The starting design is a nanobody of 119 residues, set against a largely helical surface of an RNA polymerase sigma-70 region 2 domain-containing protein from a Poribacteria bacterium.

Target sequence: MVDNVSINRQFVEADDEEKACELLFNTYHKSVFAKIDGMMRNHSDPAVDAEDITQETFIQAFKERKTLREPEKLRGWLLTIATNLTLNEIRNAKRRRQTGNSPLESLDNPSIGESEAPFATSLAETDAEQAEAIRYLVRQLLCLLQGKDRKVAELKIEEAEIEEIAETVGPNVEAVQKRWERILKVLIPIGCNLDALMNCLPEEKDRWIMERYLDEQPLSKIAKAIVGISRSKVEETVKRVIKQWKKAAKENPTDPVSAMVSNER

Starting binder sequence: EVQLVESGGGLVQPGGSLRLSCAASGFTFNLYSMSWVRQAPGKGLEWVATISRFGSDTDYVDSVKGRFTISRDNAKKSLYLQMNSLRAEDTAVYYCAKGFGFYYSFDSRGQGTLVTVSS

This is the structural model for those sequences.
């Protein structure tokens, strides 16, 4: 994964639109094209052109550059634009095939990234949408992960190659894949049921702590906001709740709230 | 299916106030940060404000700091924007959107609500 913080700041702060566009394209065009081409690999519609979607991605990114708050996150923001435009084109191409008798592509090959997800589908367009939804969900729940799990998840969100992840985290590709599968088996049920899991917390203090923790506030800041509580007590609460949620997700993935004791408010 | 429905726009005089609302459905609301973005006539989208999943962090574009307040009610699955001391430059269509800056998704915003600030 490439950290281009200096270049990202130049793009956001650029006064000269032509220079800003050139900088963005030179830095990211390969990554953007690779993402789009990878999403479209199981698709053979002559009206869909990965290069055109790449060009539109940079046009849209420039138009929307004032929506980027944090320059260090430019790569992820740009890939999100690319993903949304590509999904629109895949859906448009599907409609054309249904009316224009185009040859069907392999619909049972979920080759886009996260094919090991528990709910992978047999449709290529569905697979692409599902893979992006999974990455987005994991991105939102990174704070529930620690150590190697968090590092693997971070690299997966940024779509690093599995070999690169194995070199970074180790020990090998198979171990990384198994770890990713374990991460998803826990995070997907939690994410899909987060509203209810929060409402099931029996103590208002625990809910207050978890709200701020899920908002990614440092444990020390959370502790300072509550009279008489230490950072270590806040950390203990967070670890206990996460452990409870992970246990519930494993026991009943479709309804982890049922797996928790029924102490509803 | 994700749905975001904005409301509360209208015509208001300079210096006036409006409160925008956004009703959300079809997704786990407290899994996502939420944002307001706006589009002035003939211009591109501009980020206005973002609120974290549970409201502990907010951020605003400089031009609205001190005048606008973003808030959310996770029980009602609703997002709000209180706009005070409105100026002609605030005239725009306002959209609520799932997410914040680097994870912005164009498919996850509503139809918008028009705010016109005019004498």

All structures and binding effects here are computed, so however plausible, they are predictions and not measurements.

The binder's CDR1 loop lies on a partly hydrophobic patch that includes target Y136, L137 and L194. CDR2 gathers around target D215, offering it hydrogen bonds from backbone and side chains. Framework W47 rests against target T67 and R69, and F102 in CDR3 meets target W77. Each candidate makes one swap in the running best, which at first is this design.

In comparison to the running best, the binder carrying S to D at position 105 shows essentially no change in predicted affinity. This CDR3 serine only grazes target N84, and so does the aspartate. The pose shifts and binder N30 loses a backbone hydrogen bond to target D195, with little apparent consequence. Serine stays.

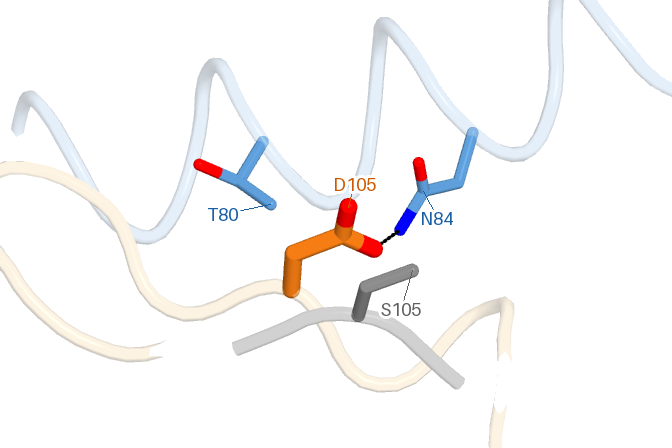
S to D at position 105 near target T80 and N84, with the old side chain in gray, the new one in orange and target residues in blue. The close-ups each come from a single predicted structure, whose polar contacts are dashed; only those that persist from model to model count as bonds in the text.

Where T to I is made at position 28, the binder's predicted affinity climbs. In CDR1, threonine hydrogen-bonds to the backbone of target C192 and leans on L194 and D195. Isoleucine gives up that bond and settles against target G191 and C192. Nearby, binder L31 and R53 gain hydrogen bonds to target Y136 and Q140, respectively, while some other contacts lapse. A larger nonpolar side chain probably seats the loop better on this patch. I28 joins the running best.

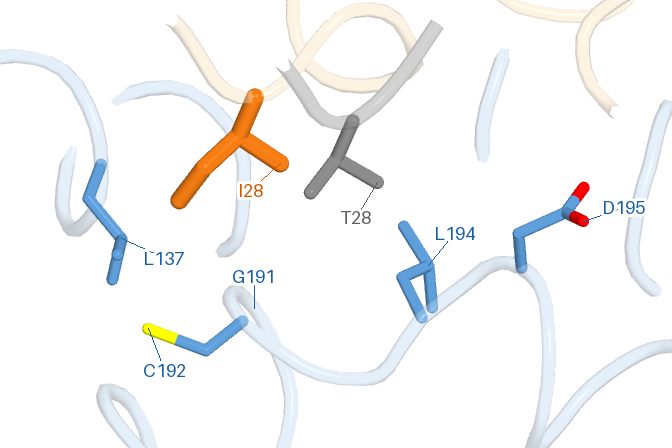
T to I at position 28, with target L137, G191, C192, L194 and D195.

Introducing F to K at position 102 is predicted to leave binding about intact. The CDR3 phenylalanine lies against target K73 and W77, whereas lysine finds no lasting partner. Binder W47 picks up a backbone hydrogen bond with target K66, so either the ring contributes little or its loss is offset. The running best keeps F102.

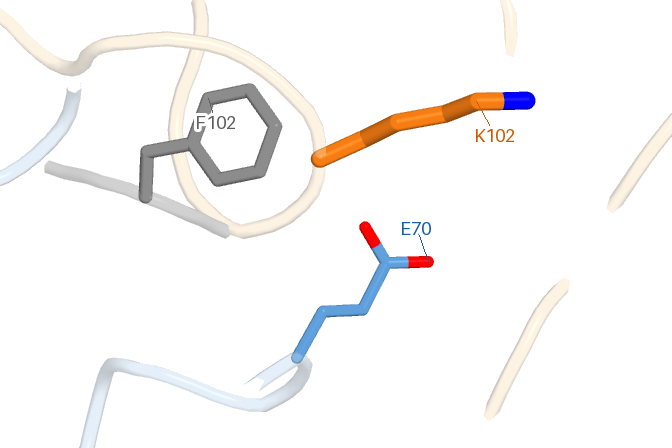
F to K at position 102 near target E70, with the old binder laid onto the new pose.

Against the running best, the candidate with R to D at position 53 shows a large loss of predicted affinity. This CDR2 arginine hydrogen-bonds to the backbone of target Q140 and L214 and to the Q140 side chain, linking separate stretches of the target. The aspartate variant cannot be placed reliably, so its contacts are unknown. A short, negative side chain presumably cannot replace those bonds, and it may be repelled by target D215. The swap is dropped.

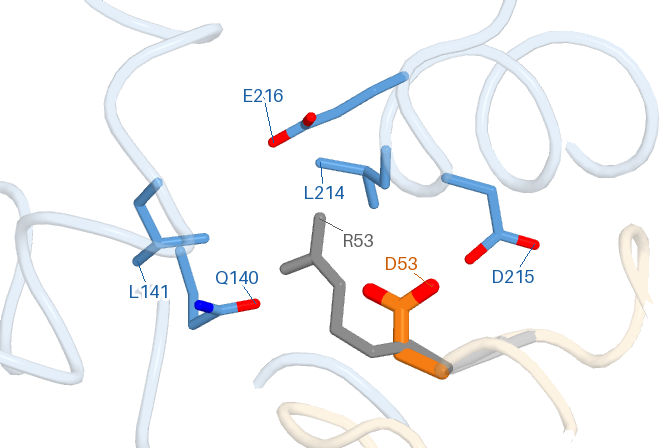
R to D at position 53, with the variant laid onto the earlier design's pose beside target Q140, L214 and D215.

With G to D at position 99, modelled affinity climbs. Glycine at this CDR3 site has no steady contact, while aspartate forms a salt bridge with target R69. The pose shifts, bringing binder F100 onto target Y136 and binder Y103 onto target G76, as binder F102 leaves target W77 and binder D107 loses a salt bridge with target R91. The likely benefit is a countercharge for an arginine already at the interface. D99 is carried forward alongside I28.

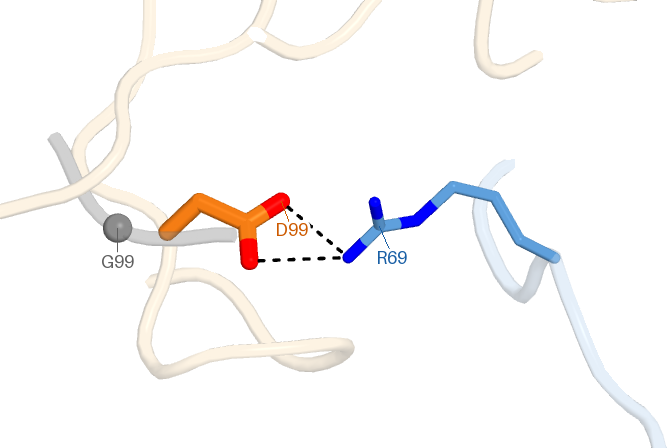
G to D at position 99, with target R69.

Introducing S to D at position 105 on this new background is expected to leave binding much as it is. Serine now hydrogen-bonds to target N84, and aspartate does the same. A neutral amide can partner either side chain, so the charge seems to add nothing. S105 remains.

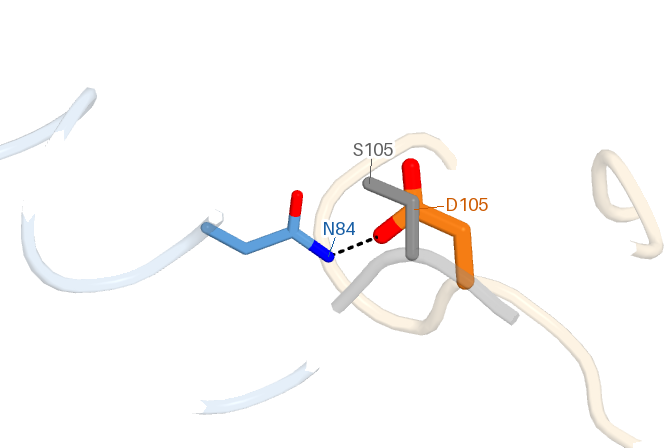
S to D at position 105, with target N84.

Compared with the running best, the binder carrying Y to D at position 103 shows no real change in computed affinity. The CDR3 tyrosine spreads across target K73, G76, W77 and T80, and aspartate reaches only T80. The contacts do not explain why shedding so much packing costs so little. Tyrosine is retained.

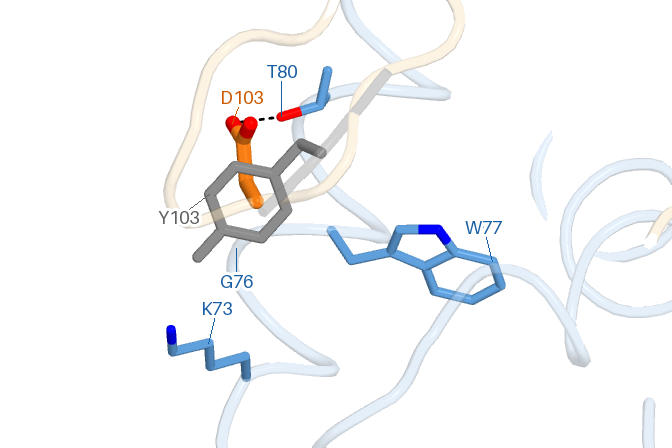
Y to D at position 103, with target K73, G76, W77 and T80.

Where R to H is made at position 53, predicted affinity falls steeply. Histidine still touches and hydrogen-bonds to target Q140, and its backbone still holds target D215. Missing are arginine's bonds to the backbone of target Q140 and L214, and its packing on L214. Taken with the aspartate result, this suggests that the site needs arginine's long reach and its hydrogen-bond donors. R53 stays.

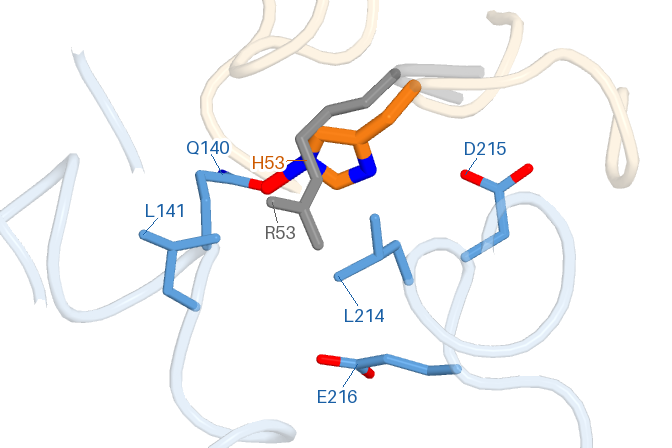
R to H at position 53, with target Q140, L141, L214 and D215.

Swapping D to Y at position 57 leaves modelled binding roughly intact. The CDR2 aspartate only brushes target D215, Q217 and K221, and tyrosine makes no stable contact. This looks like the rim of the interface, where a large ring finds nothing to rest on. The swap is not kept.

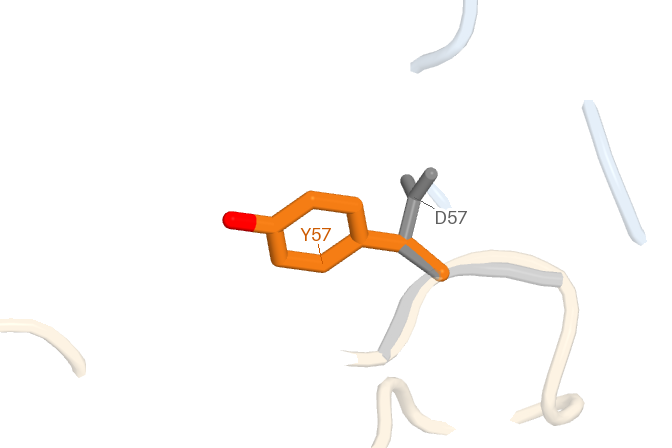
D to Y at position 57, with the old binder laid onto the new pose and no target residue close enough to draw.

Relative to the running best, the candidate with S to Y at position 56 shows about the same predicted affinity. In CDR2, the serine side chain hydrogen-bonds to target D215 and Q217. Tyrosine instead bonds to target E211 and lies along E211, R212 and D215, keeping the backbone bond to D215. Elsewhere, binder L31 loses its hydrogen bond to target Y136, among other changes. Gains and losses appear to cancel, and serine stays.

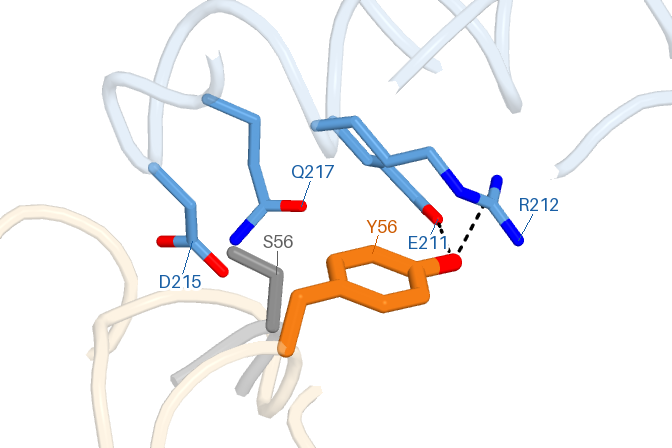
S to Y at position 56, with target E211, R212, D215 and Q217.

Where the swap is S to K at position 56, predicted affinity drops. Lysine gives up serine's side-chain hydrogen bonds and forms a salt bridge with target E211, but it also brings its positive charge close to target R212. Since the bulky, neutral tyrosine is tolerated, repulsion is a likelier cause than size. A salt bridge has to be judged together with the charges around it. S56 is kept.

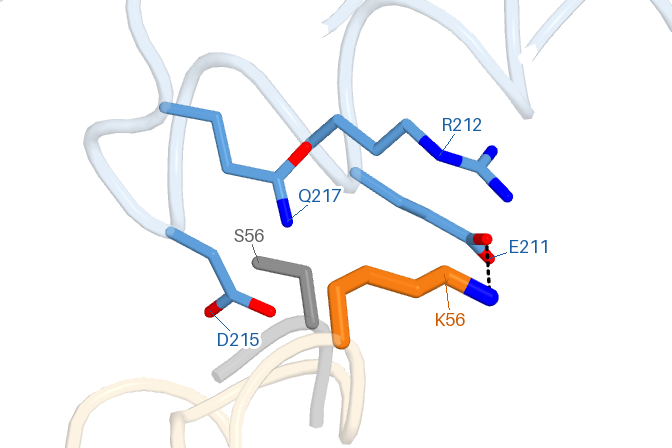
S to K at position 56, with target E211, R212, D215 and Q217.

Introducing N to Q at position 30 is predicted to leave binding essentially intact. Both amides rest on target L194 from CDR1, and the extra methylene reaches no new partner. The running best keeps asparagine.

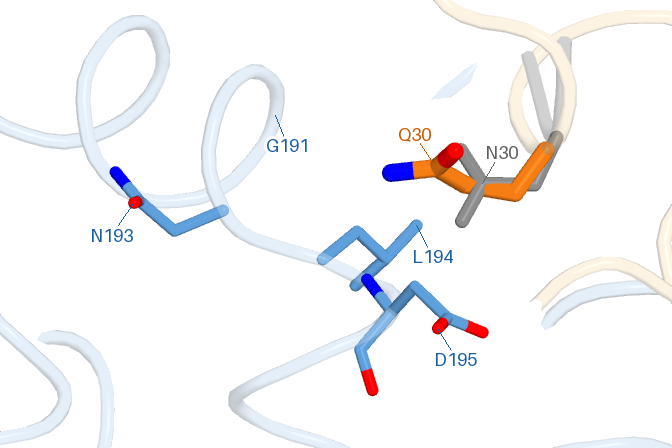
N to Q at position 30, with target G191, N193, L194 and D195.

In comparison to the running best, the binder carrying D to R at position 57 shows little change in modelled affinity. Where aspartate makes only glancing contact, arginine hydrogen-bonds to the backbone of target D215 and lies against Q217. Acidic, aromatic and basic residues all fare alike here, which suggests that the position bears little load. D57 remains.

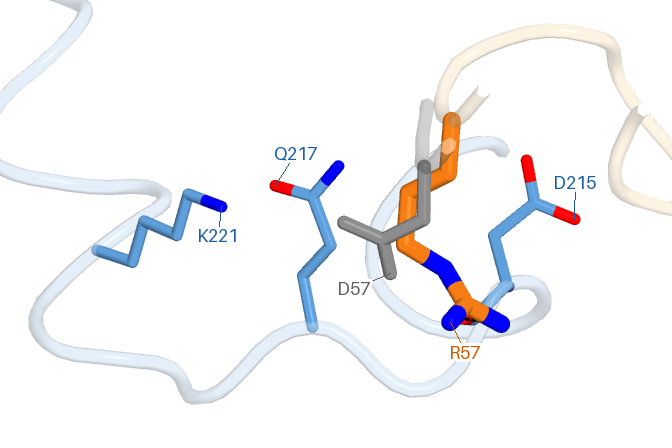
D to R at position 57, with target D215, Q217 and K221.

With F to K at position 54, computed affinity falls sharply. The CDR2 phenylalanine nestles among target L194, M198 and L214, and also touches E211 and D215. No dependable pose emerges for the lysine variant. The probable reason is that a charged, flexible chain is a poor substitute for a ring in a mostly hydrophobic hollow. Phenylalanine stays.

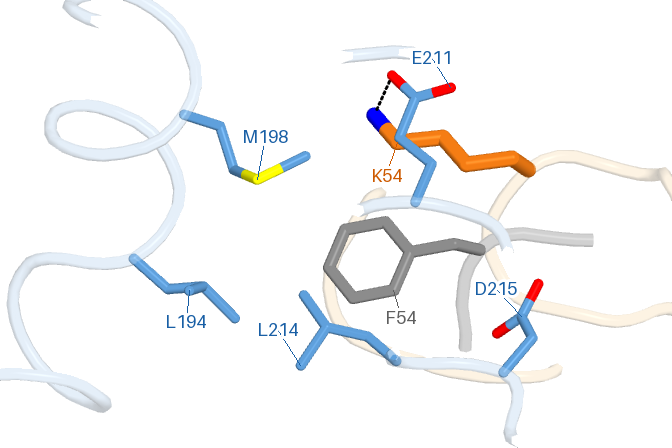
F to K at position 54, with target L194, M198, E211, L214 and D215.

Introducing G to S at position 55 is expected to leave binding about where it is. Either residue at this CDR2 site merely skims target D215, and the surrounding contacts hold. There seems to be room for a small side chain but no reward for it, so glycine remains.

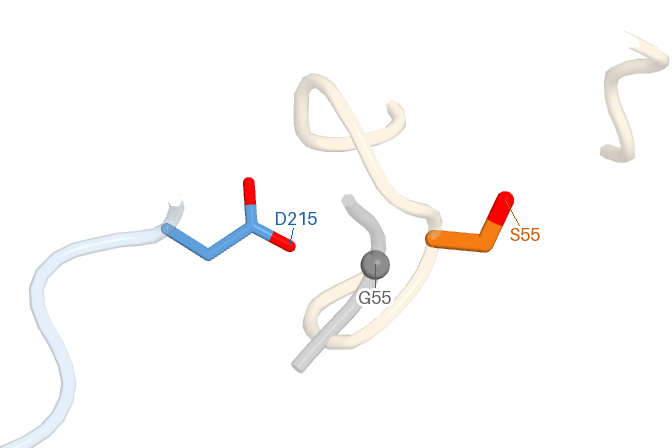
G to S at position 55, with target D215.

Set beside the running best, the candidate with Y to L at position 32 shows a large loss of predicted affinity. Both CDR1 side chains touch target Y136, so that contact alone does not explain the result. Binder N30 does lose its packing on target L194, as does binder R53 on target Q140, although new contacts appear elsewhere. The aromatic ring may brace these neighbours in a way that leucine cannot. Y32 is retained.

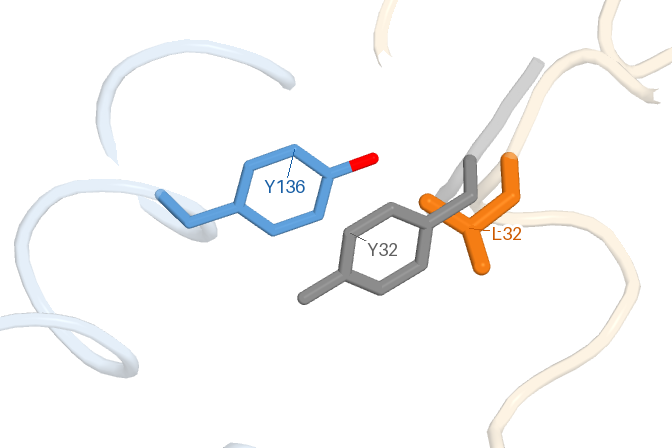
Y to L at position 32, with target Y136.

Where F to K is made at position 102, now with D99 present, predicted affinity climbs. Phenylalanine in this pose rests on target E70 and K73. Lysine keeps those contacts, forms a salt bridge with E70, and adds packing and a backbone-to-backbone hydrogen bond with target R69. It also sits near the positive charge of R69, which binder D99 may help to offset. The same swap is neutral without D99, so the shifted pose probably puts these partners within reach. K102 is carried forward.

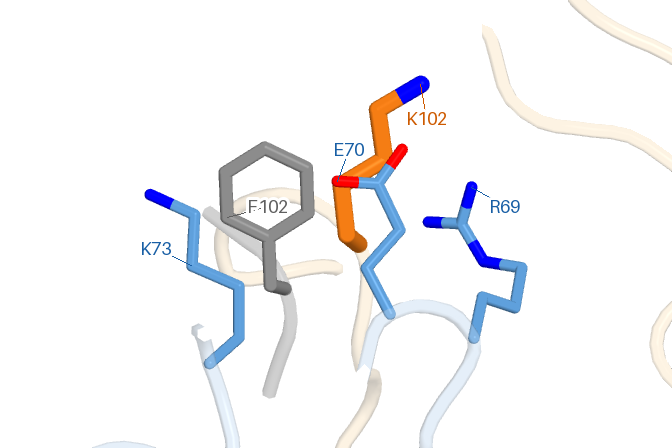
F to K at position 102, with target R69, E70 and K73.

The best design overall combines T to I at position 28, G to D at position 99 and F to K at position 102. It is predicted to bind far better than the start, and its interface is modelled with confidence.

Final binder sequence: EVQLVESGGGLVQPGGSLRLSCAASGFIFNLYSMSWVRQAPGKGLEWVATISRFGSDTDYVDSVKGRFTISRDNAKKSLYLQMNSLRAEDTAVYYCAKDFGKYYSFDSRGQGTLVTVSS

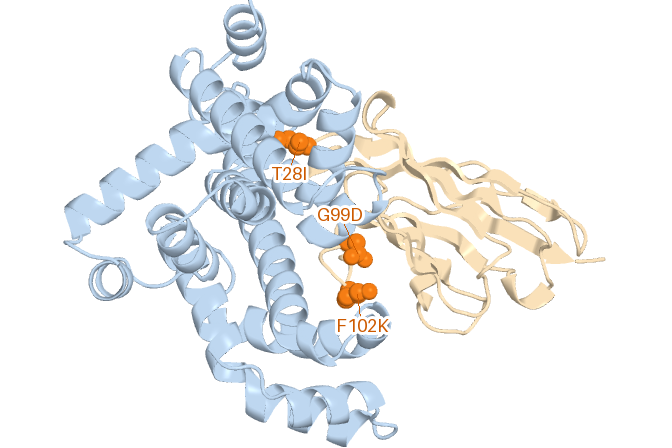
The whole final complex, with the target in pale blue, the binder in pale orange and the side chains that differ from the start as orange spheres.

For this target, the predictions favor a binder anchored through CDR2, with arginine at position 53 reaching the backbone of target Q140 and L214, phenylalanine at 54 against target L194, M198 and L214, and the loop around them hydrogen-bonding to target D215. In CDR1 they favor tyrosine at 32 against target Y136 and a nonpolar isoleucine at 28, which in the final complex touches target F119, L123 and C192. In CDR3 they favor matched charges: aspartate at 99 for target R69 and, once that is in place, lysine at 102 for target E70.

Binder positions 30, 55, 57, 103 and 105 tolerate the swaps tried without predicted gain. The changes to avoid, according to the predictions, are shortening the arginine at 53 or reversing its charge, putting a lysine into the hydrophobic site at 54, trading the ring at 32 for leucine, and placing a positive charge at 56 beside target R212.